The target is a DUF177 domain-containing protein from Thermodesulfobium. Its site combines a helix, a neighbouring strand and nearby loops, with acidic and hydrophobic patches side by side.

Target sequence: MRVDVSQILDDVGSSIRIKTQEAAQFDEPSLEFCSPIDFDLTLTNVGKAILVQGKIKGTLVMECAICLNKFKQKIEFELNDEFVKGKPNEDQFAIHGKEIDLSELLRQEFLLWFPMKPVCVLCREDIKEVNISGSTKKASF

The starting design is an 89-residue minibinder: QEEEFRVYFLGFYAKGRGPAFRFFFRDLLRVLEYRPRRGKSGSSSSQERERLHKIMEKLLHFYYLDRDLEKFEFFLRIFRRKLRRFRRQ

Predicted starting complex, target first:
């Protein structure tokens, strides 16, 4: 997940578009991908940093917290993050030479959007039906 | 009935004397109180607000429920980076 930014690094206001598919290049046991990650990004030199914007899509295998069956779930999110030139503080990402490594950023975002309690489609529909019925049928006091 | 997590989260702040919460308490309050204006660049602001709320849910879960300080610190770092950008807007 390394992107060559040499073409834009010295040209403030310039940008490049990256539209590709790549396998996850980070070691994270809790994230099981069943397909390559889809990237549709625009990288822009904003002077002090390279701004990374666009869409990321990944399909993961999850275990339903209700029925325990494995299922596939798409996680989609947008990036809007900066990679600074020079020395980062502990809360910043930095450019390394003429490359940006998206690996840690992507790992963090997939972990963030990963549901605390994965629920498959079938169980999710069952919860909706029970809530509606229970609310209607148990209105007596 | 709003969200038991909001009431729970505010109670957490009242009791939050843990070293990891001490220096970001004010920043977390700002995220809880942030209300993007309706009808402007709503899609970008709405997604950023949802992201910050997801981070706060993770912070609460790992600090109070799972007692997993390592994961709490992980999401705290993400929170600080995202909040810094949020403030610049």

The binder's third helix mainly faces target Leu112, Trp113 and Met116, while its fourth runs from target Leu111 and Gln108 toward Asp81, Glu82 and Asp91. Every structure and outcome here is computed, and none has been confirmed by experiment. Each step changes the best design so far, called the reference. Residues belong to the binder unless marked as the target's.

## Step 1: Three arginines

What do Arg81→Lys, Arg84→Leu and Arg85→Ala do to the starting design?

Prediction: They are tolerated, with no clear gain, so the reference stays. Lys81 still lies against target Asp91 and Phe93 but lacks arginine's bonds to target Asp81 and Gln108. Ala85 gives up target Asn80 and Glu82, while Leu84 settles against target Asp91, perhaps compensating.

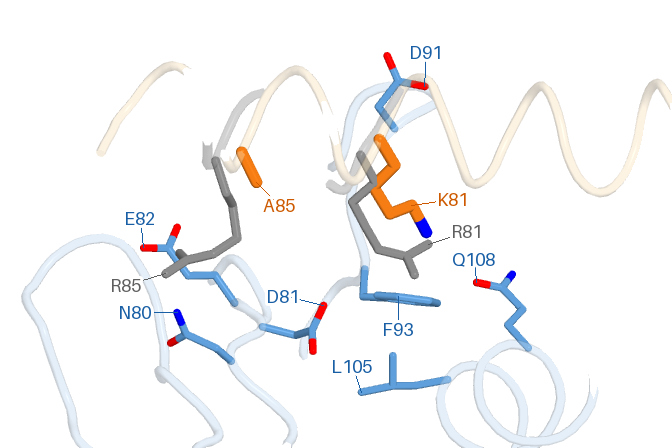
Arg81→Lys and Arg85→Ala near target Asn80, Asp81, Glu82 and Asp91, with old side chains gray, new ones orange and target residues blue. In every panel, a dashed line is a polar contact in that particular model; the text goes by what most predictions agree on, which may be fewer bonds.

## Step 2: Along the fourth helix

How does the design fare with Ile78→His and Arg85→Ile?

Prediction: It is superior by the score and becomes the reference. His78 keeps the contact with target Gln108 and also reaches target Leu112. Ile85 trades arginine's polar bonds for packing against target Asp81 and Glu82, so this position apparently needs no charge. Either change could account for the gain.

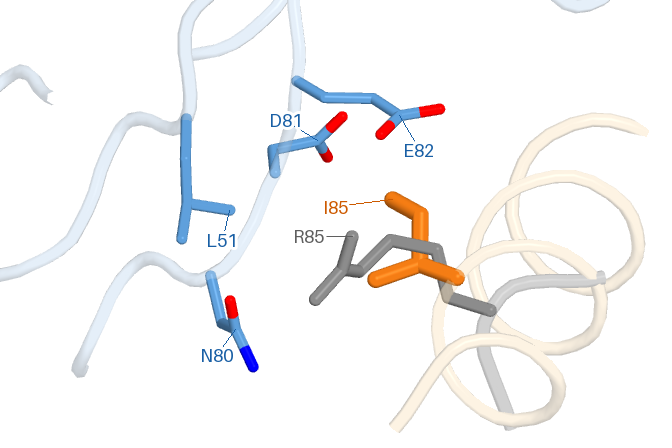
Arg85→Ile beside target Asn80, Asp81 and Glu82.

## Step 3: Like charges and the chain end

What follows from Glu50→Asp, Arg80→Lys and Gln89→Phe?

Prediction: The set is expected to hurt. Asp50 still meets target Trp113, and Lys80 only grazes target Asp91, as arginine does in the reference. The clearest difference is that Phe89 loses glutamine's hydrogen bond to target Asn80, a plausible cause.

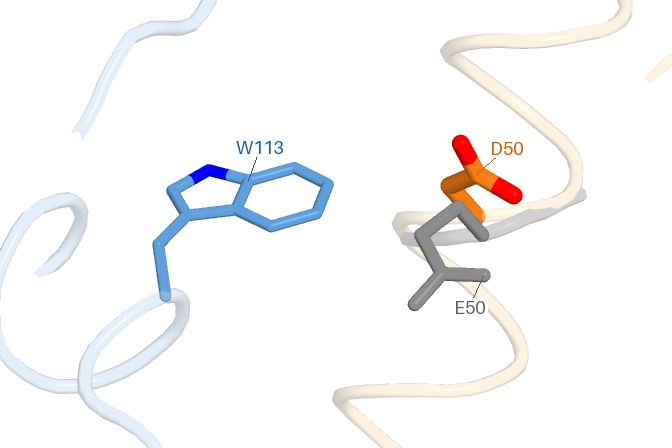
Glu50→Asp next to target Trp113.

## Step 4: Rings and charges

What happens with Lys54→Phe and Phe62→Glu?

Prediction: A large loss results, and the binder can no longer be placed reliably. In the reference, Lys54 lies along target Leu112 and Trp113, and Phe62 touches target Met116. A rigid ring may fit poorly where a flexible chain lay, or a carboxylate may be unwelcome near methionine.

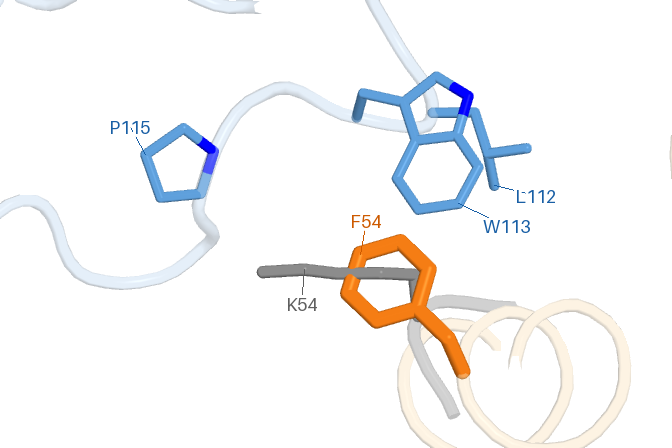
Lys54→Phe with target Leu112, Trp113 and Pro115.

## Step 5: Across the third helix

Do Gln47→Val, Lys54→Arg and Asp66→Arg help or hurt?

Prediction: Together they are severely damaging, leaving the binder's position uncertain. Beforehand, Gln47 touches target Glu78 and Trp113, Lys54 touches target Leu112 and Trp113, and Asp66 has no steady partner. These contacts do not explain so large a drop, and no single change can be blamed.

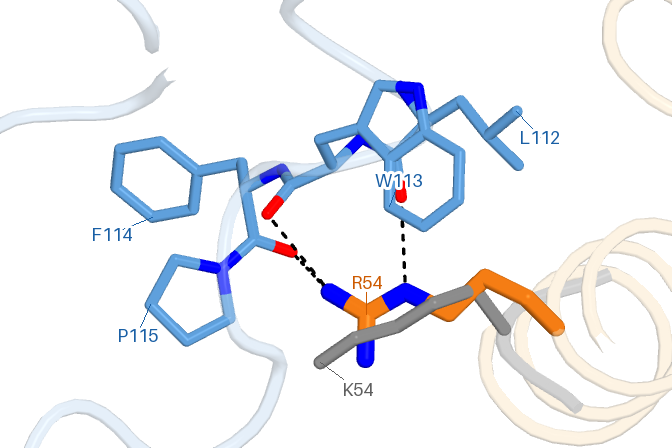
Lys54→Arg near target Leu112, Trp113 and Phe114.

## Step 6: Around the target helix

What about Lys54→Arg with Lys71→Met and Phe74→Leu?

Prediction: This combination is advantageous, and all three changes enter the reference. Arg54 keeps lysine's packing and adds a hydrogen bond to the backbone of target Trp113. Met71 gives target Leu111 a hydrophobic partner where lysine made no steady contact. The smaller Leu74 retains target Gln108 but leaves target Arg107 and Leu111, and Phe62 slips off target Met116. Since Arg54 also appears in step 5, that loss probably depends on its companions.

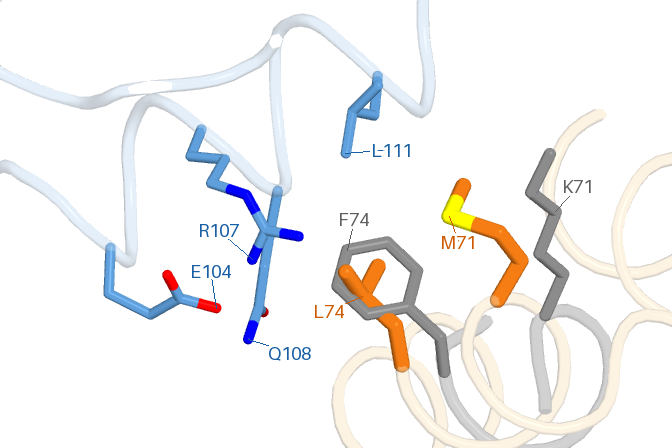
Phe74→Leu and Lys71→Met facing target Arg107, Gln108 and Leu111.

## Step 7: Facing the strand

How do Arg51→Ser, Ile85→Val and Arg88→Tyr compare with the reference?

Prediction: The variant is inferior by the score. Ser51 loses a salt bridge to target Glu109 and a hydrogen bond to the backbone of target Glu78, and Tyr88 loses the salt bridge to target Glu82. Val85 still rests on the strand, so the lost charge pairing is the likelier cause, though the two arginines may not matter equally.

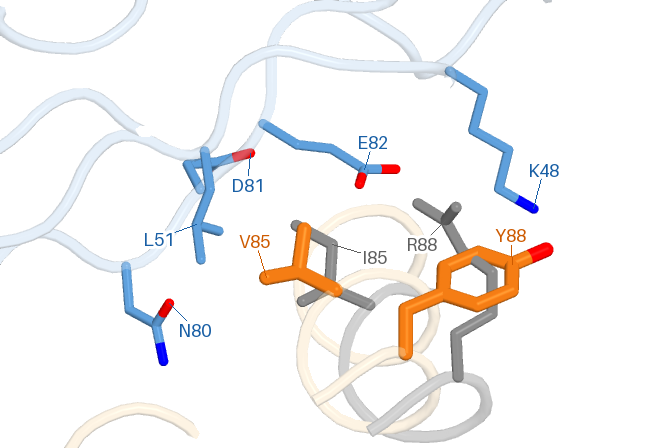
Ile85→Val and Arg88→Tyr by target Asn80, Asp81 and Glu82.

## Step 8: Positions 55, 81 and 82

What is the effect of Ile55→Tyr, Arg81→Leu and Lys82→Asn?

Prediction: They bring a large loss, with no dependable model of the complex. In the reference, Arg81 and Lys82 both pair with target Asp81, and Lys82 also with target Glu109. Neutral replacements cannot form those salt bridges. Tyrosine may also be too bulky where Ile55 meets target Leu112.

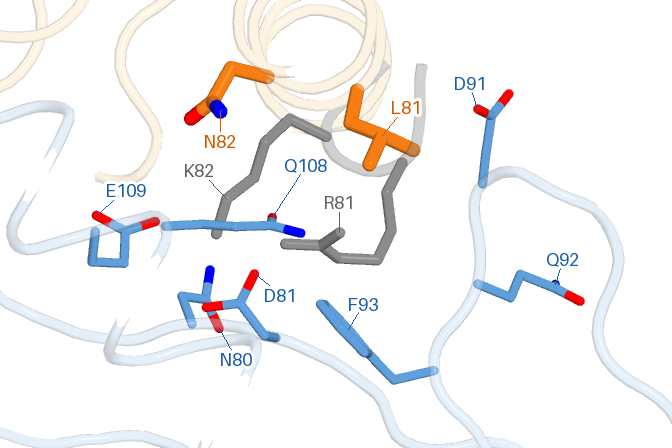
Arg81→Leu and Lys82→Asn among target Asp81, Asp91, Gln108 and Glu109.

## Step 9: One ring out, another in

Where do Phe62→Ile and Arg81→Tyr leave the design?

Prediction: It is far inferior by the score, and its placement is unresolved. Phe62 has no steady target contact in the reference, so suspicion falls on position 81. Tyrosine lacks the positive charge that probably suits the space between target Asp81 and Asp91, a charge the tolerated lysine of step 1 preserves.

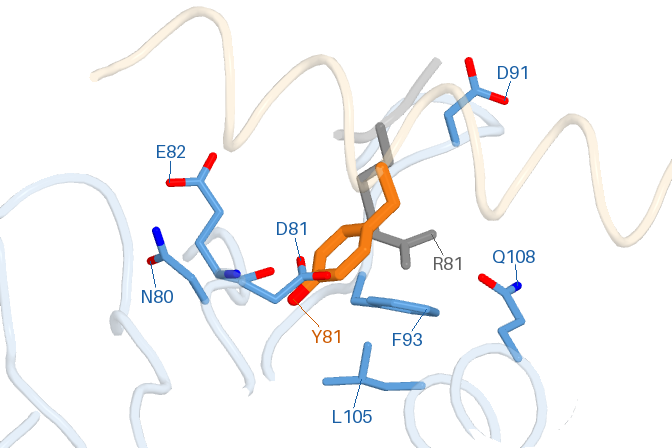
Arg81→Tyr, overlaid on the reference's pose, with target Asp81, Asp91, Phe93 and Gln108.

## Step 10: Neutral side chains

What comes of His61→Ile, Lys82→Thr and Arg88→Asn?

Prediction: These changes are expected to hurt. Ile61 maintains the contact with target Met116. Thr82, however, loses lysine's links to target Asn80, Asp81 and Glu109, and Asn88 merely brushes target Glu82. Short neutral side chains seem to lack the reach and charge for this acidic patch.

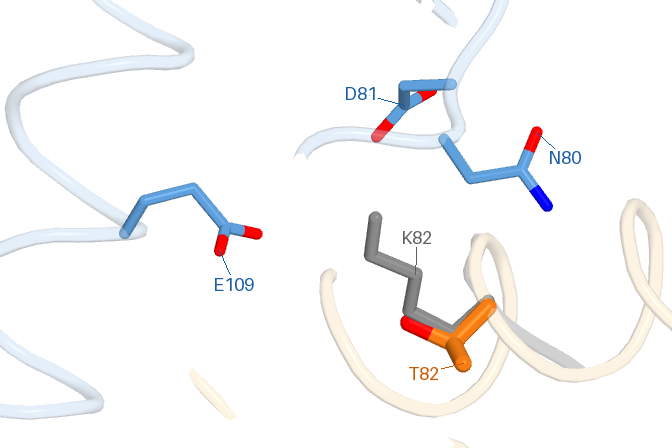
Lys82→Thr near target Asn80, Asp81 and Glu109.

## Step 11: Three basic residues

How does the design respond to Lys58→Trp, Arg81→Val and Arg84→Asn?

Prediction: The loss is large, and no trustworthy arrangement emerges. Lys58 normally donates hydrogen bonds to the backbone of target Leu111 and Phe114, which a bulky indole is unlikely to reproduce. Val81 removes the charge facing target Asp81, so either change could be responsible. Arg84 hardly contacts the target to begin with.

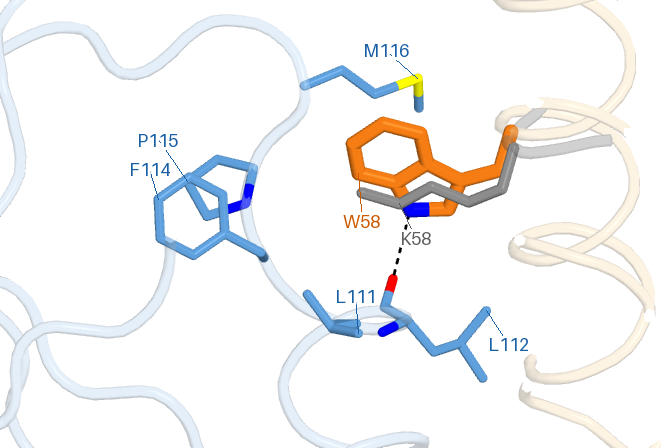
Lys58→Trp beside target Leu111, Leu112, Phe114 and Met116.

## Step 12: Positions 44, 58 and 78

What if the changes are Ser44→Lys, Lys58→Val and His78→Gln?

Prediction: They are strongly damaging. Val58 still touches target Leu112 but loses the backbone hydrogen bonds and the contact with target Met116. Gln78 bonds to target Glu109 in place of target Gln108, position 44 stays out of contact, and several contacts with target Trp113 disappear. Removing the lysine's amino group is a likely contributor.

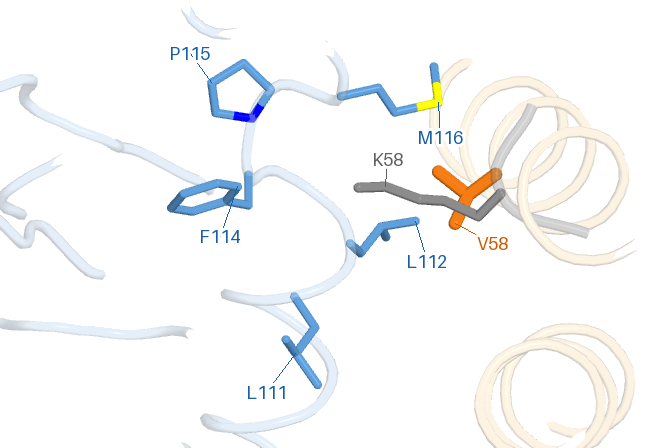
Lys58→Val with target Leu111, Leu112, Phe114 and Met116.

## Step 13: Around a methionine

How do Glu57→Leu, His61→Gln and Phe62→Arg fare?

Prediction: They are expected to hurt badly, and the binder finds no convincing position. Glu57 and His61 both lie against target Met116 in the reference, so that packing may be disturbed. Arg62 also adds charge where a hydrophobic ring may support the binder's own fold. The contacts cannot separate these possibilities.

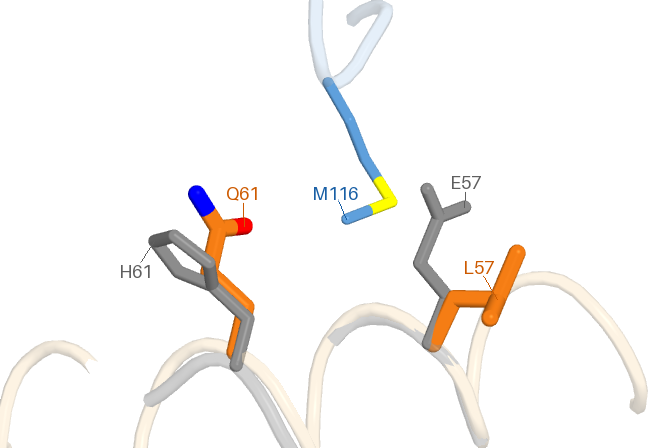
His61→Gln and Glu57→Leu around target Met116.

## Step 14: Two small side chains

What do Ser44→Ala and Lys58→Ser bring?

Prediction: They bring a large loss and an unreliable model of the complex. Ser44 has no steady target partner, which points to position 58. Serine can donate a hydrogen bond but is uncharged and probably too short to reach the backbone of target Leu111 and Phe114. Tryptophan, valine and serine here all accompany large predicted losses.

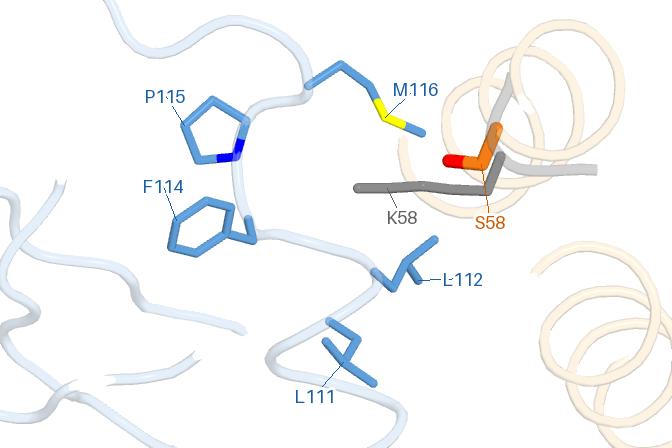
Lys58→Ser facing target Leu111, Leu112 and Phe114.

## Step 15: Early in the third helix

What is the result of Gln47→Val, Glu48→Ile and Arg51→Ser?

Prediction: The set is tolerated, but does not displace the reference. Ser51 again loses the bonds to target Glu78 and Glu109. Meanwhile Val47 shifts from target Trp113 to target Glu78, Ile48 reaches target Asn80, and Arg54 gains backbone hydrogen bonds. Arg51 thus looks replaceable, hinting that Arg88 matters more in step 7, although new contacts may compensate here.

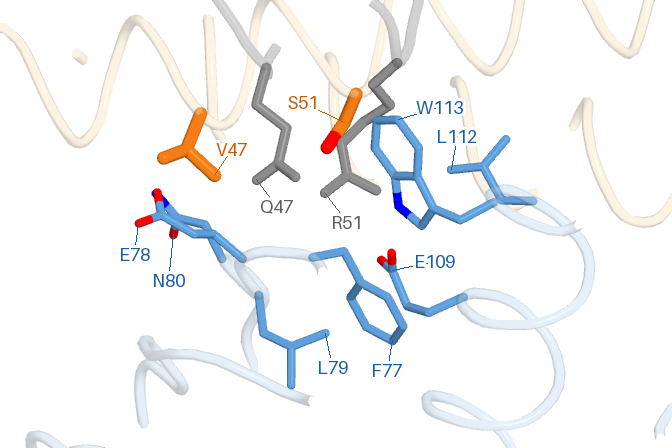
Arg51→Ser and Gln47→Val near target Glu78, Glu109 and Trp113.

## Step 16: Positions 51, 61 and 82

How do Arg51→Ala, His61→Phe and Lys82→His work together?

Prediction: The variant is far inferior by the score, with no settled binding position. Arg51 and Lys82 both pair with target Glu109 in the reference, and Lys82 also with target Asp81. Alanine and a mostly neutral histidine would probably forfeit that pairing. The effect of Phe61, near target Met116, cannot be separated out.

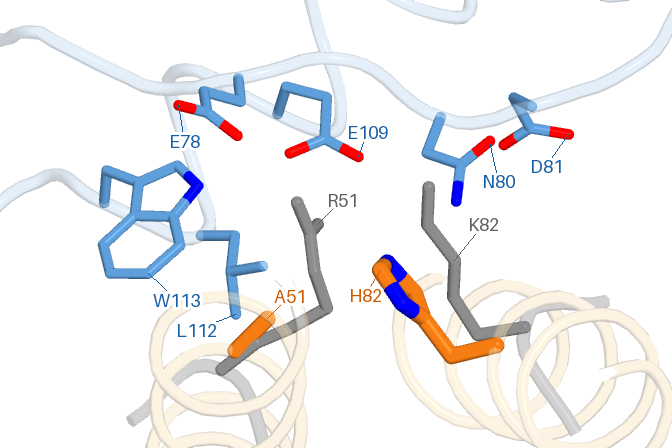
Arg51→Ala and Lys82→His with target Glu78, Asn80, Asp81 and Glu109.

## Step 17: An arginine and two histidines

What happens with Arg51→Thr, His61→Phe and His78→Val?

Prediction: They yield a gain, and the variant becomes the reference. Phe61 offers target Met116 a more hydrophobic ring, and Val78 rests against target Gln108 without histidine's hydrogen bond. Thr51 gives up arginine's bonds, while Arg54 adds hydrogen bonds to the backbone of target Leu112 and Phe114, and Phe86 meets target Asn80. No change earns sole credit, but the contrast with step 16 suggests that keeping Lys82 matters.

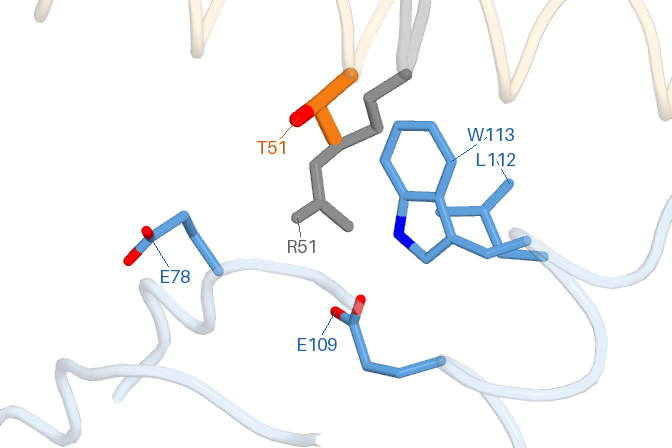
Arg51→Thr beside target Glu78, Glu109, Leu112 and Trp113.

## Step 18: The second and third helices

What do Val31→Glu, Gln47→Val and His53→Arg do?

Prediction: They are roughly neutral and are not carried forward. Positions 31 and 53 make no steady target contact before or after. Val47 sits more closely against target Glu78, while Phe86 and Gln89 lose touch with target Asn80, and these effects may cancel.

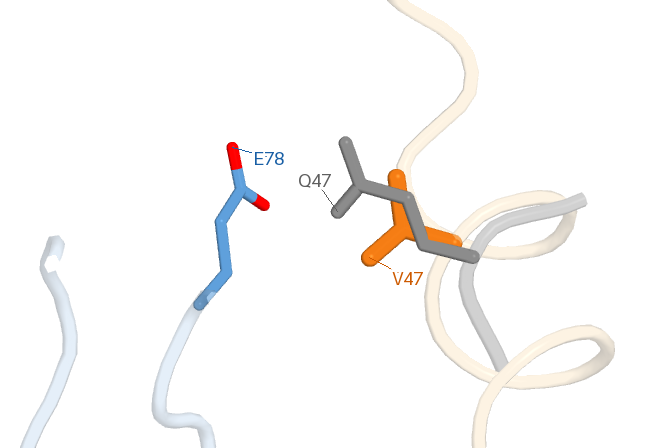
Gln47→Val next to target Glu78.

## What the predictions favor

The best design is that of step 17, far superior to the start by the score and with a confidently modelled interface. It carries Arg51→Thr, Lys54→Arg, His61→Phe, Lys71→Met, Phe74→Leu, Ile78→Val and Arg85→Ile.

Final sequence: QEEEFRVYFLGFYAKGRGPAFRFFFRDLLRVLEYRPRRGKSGSSSSQERETLHRIMEKLLFFYYLDRDLEMFELFLRVFRRKLRIFRRQ

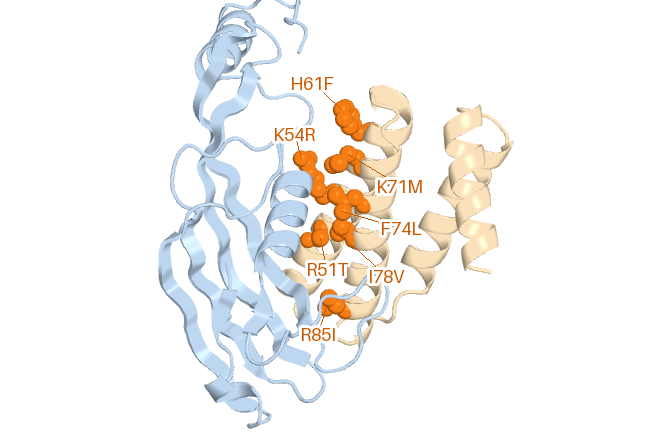
The final complex, with the target pale blue, the binder pale orange and side chains that differ from the start as orange spheres.

The predictions favor long, positively charged side chains in two places. Arg54 and Lys58 donate hydrogen bonds to the target backbone from Leu111 to Phe114. Arg81, Lys82 and Arg88 meet the acidic patch of target Asp81, Glu82 and Glu109, with Arg80 pairing with target Glu90 and Asp91. Lysine appears acceptable at 81, and positions 51 and 85 can do without charge.

Around these, the favored side chains are hydrophobic: Ile55, Met71 and Phe75 against target Leu111 and Leu112, Phe61 against target Met116, Leu74 and Val78 beside target Gln108, and Ile85 on the strand.

Because the changes come in groups, lessons about single positions remain inferences. The predictions argue most consistently against replacing Lys58 or removing the positive charge at 81, 82 or 88. They also suggest leaving Phe62 alone, since every variant that replaces it shows a large predicted loss, even though it makes no steady target contact in the final design.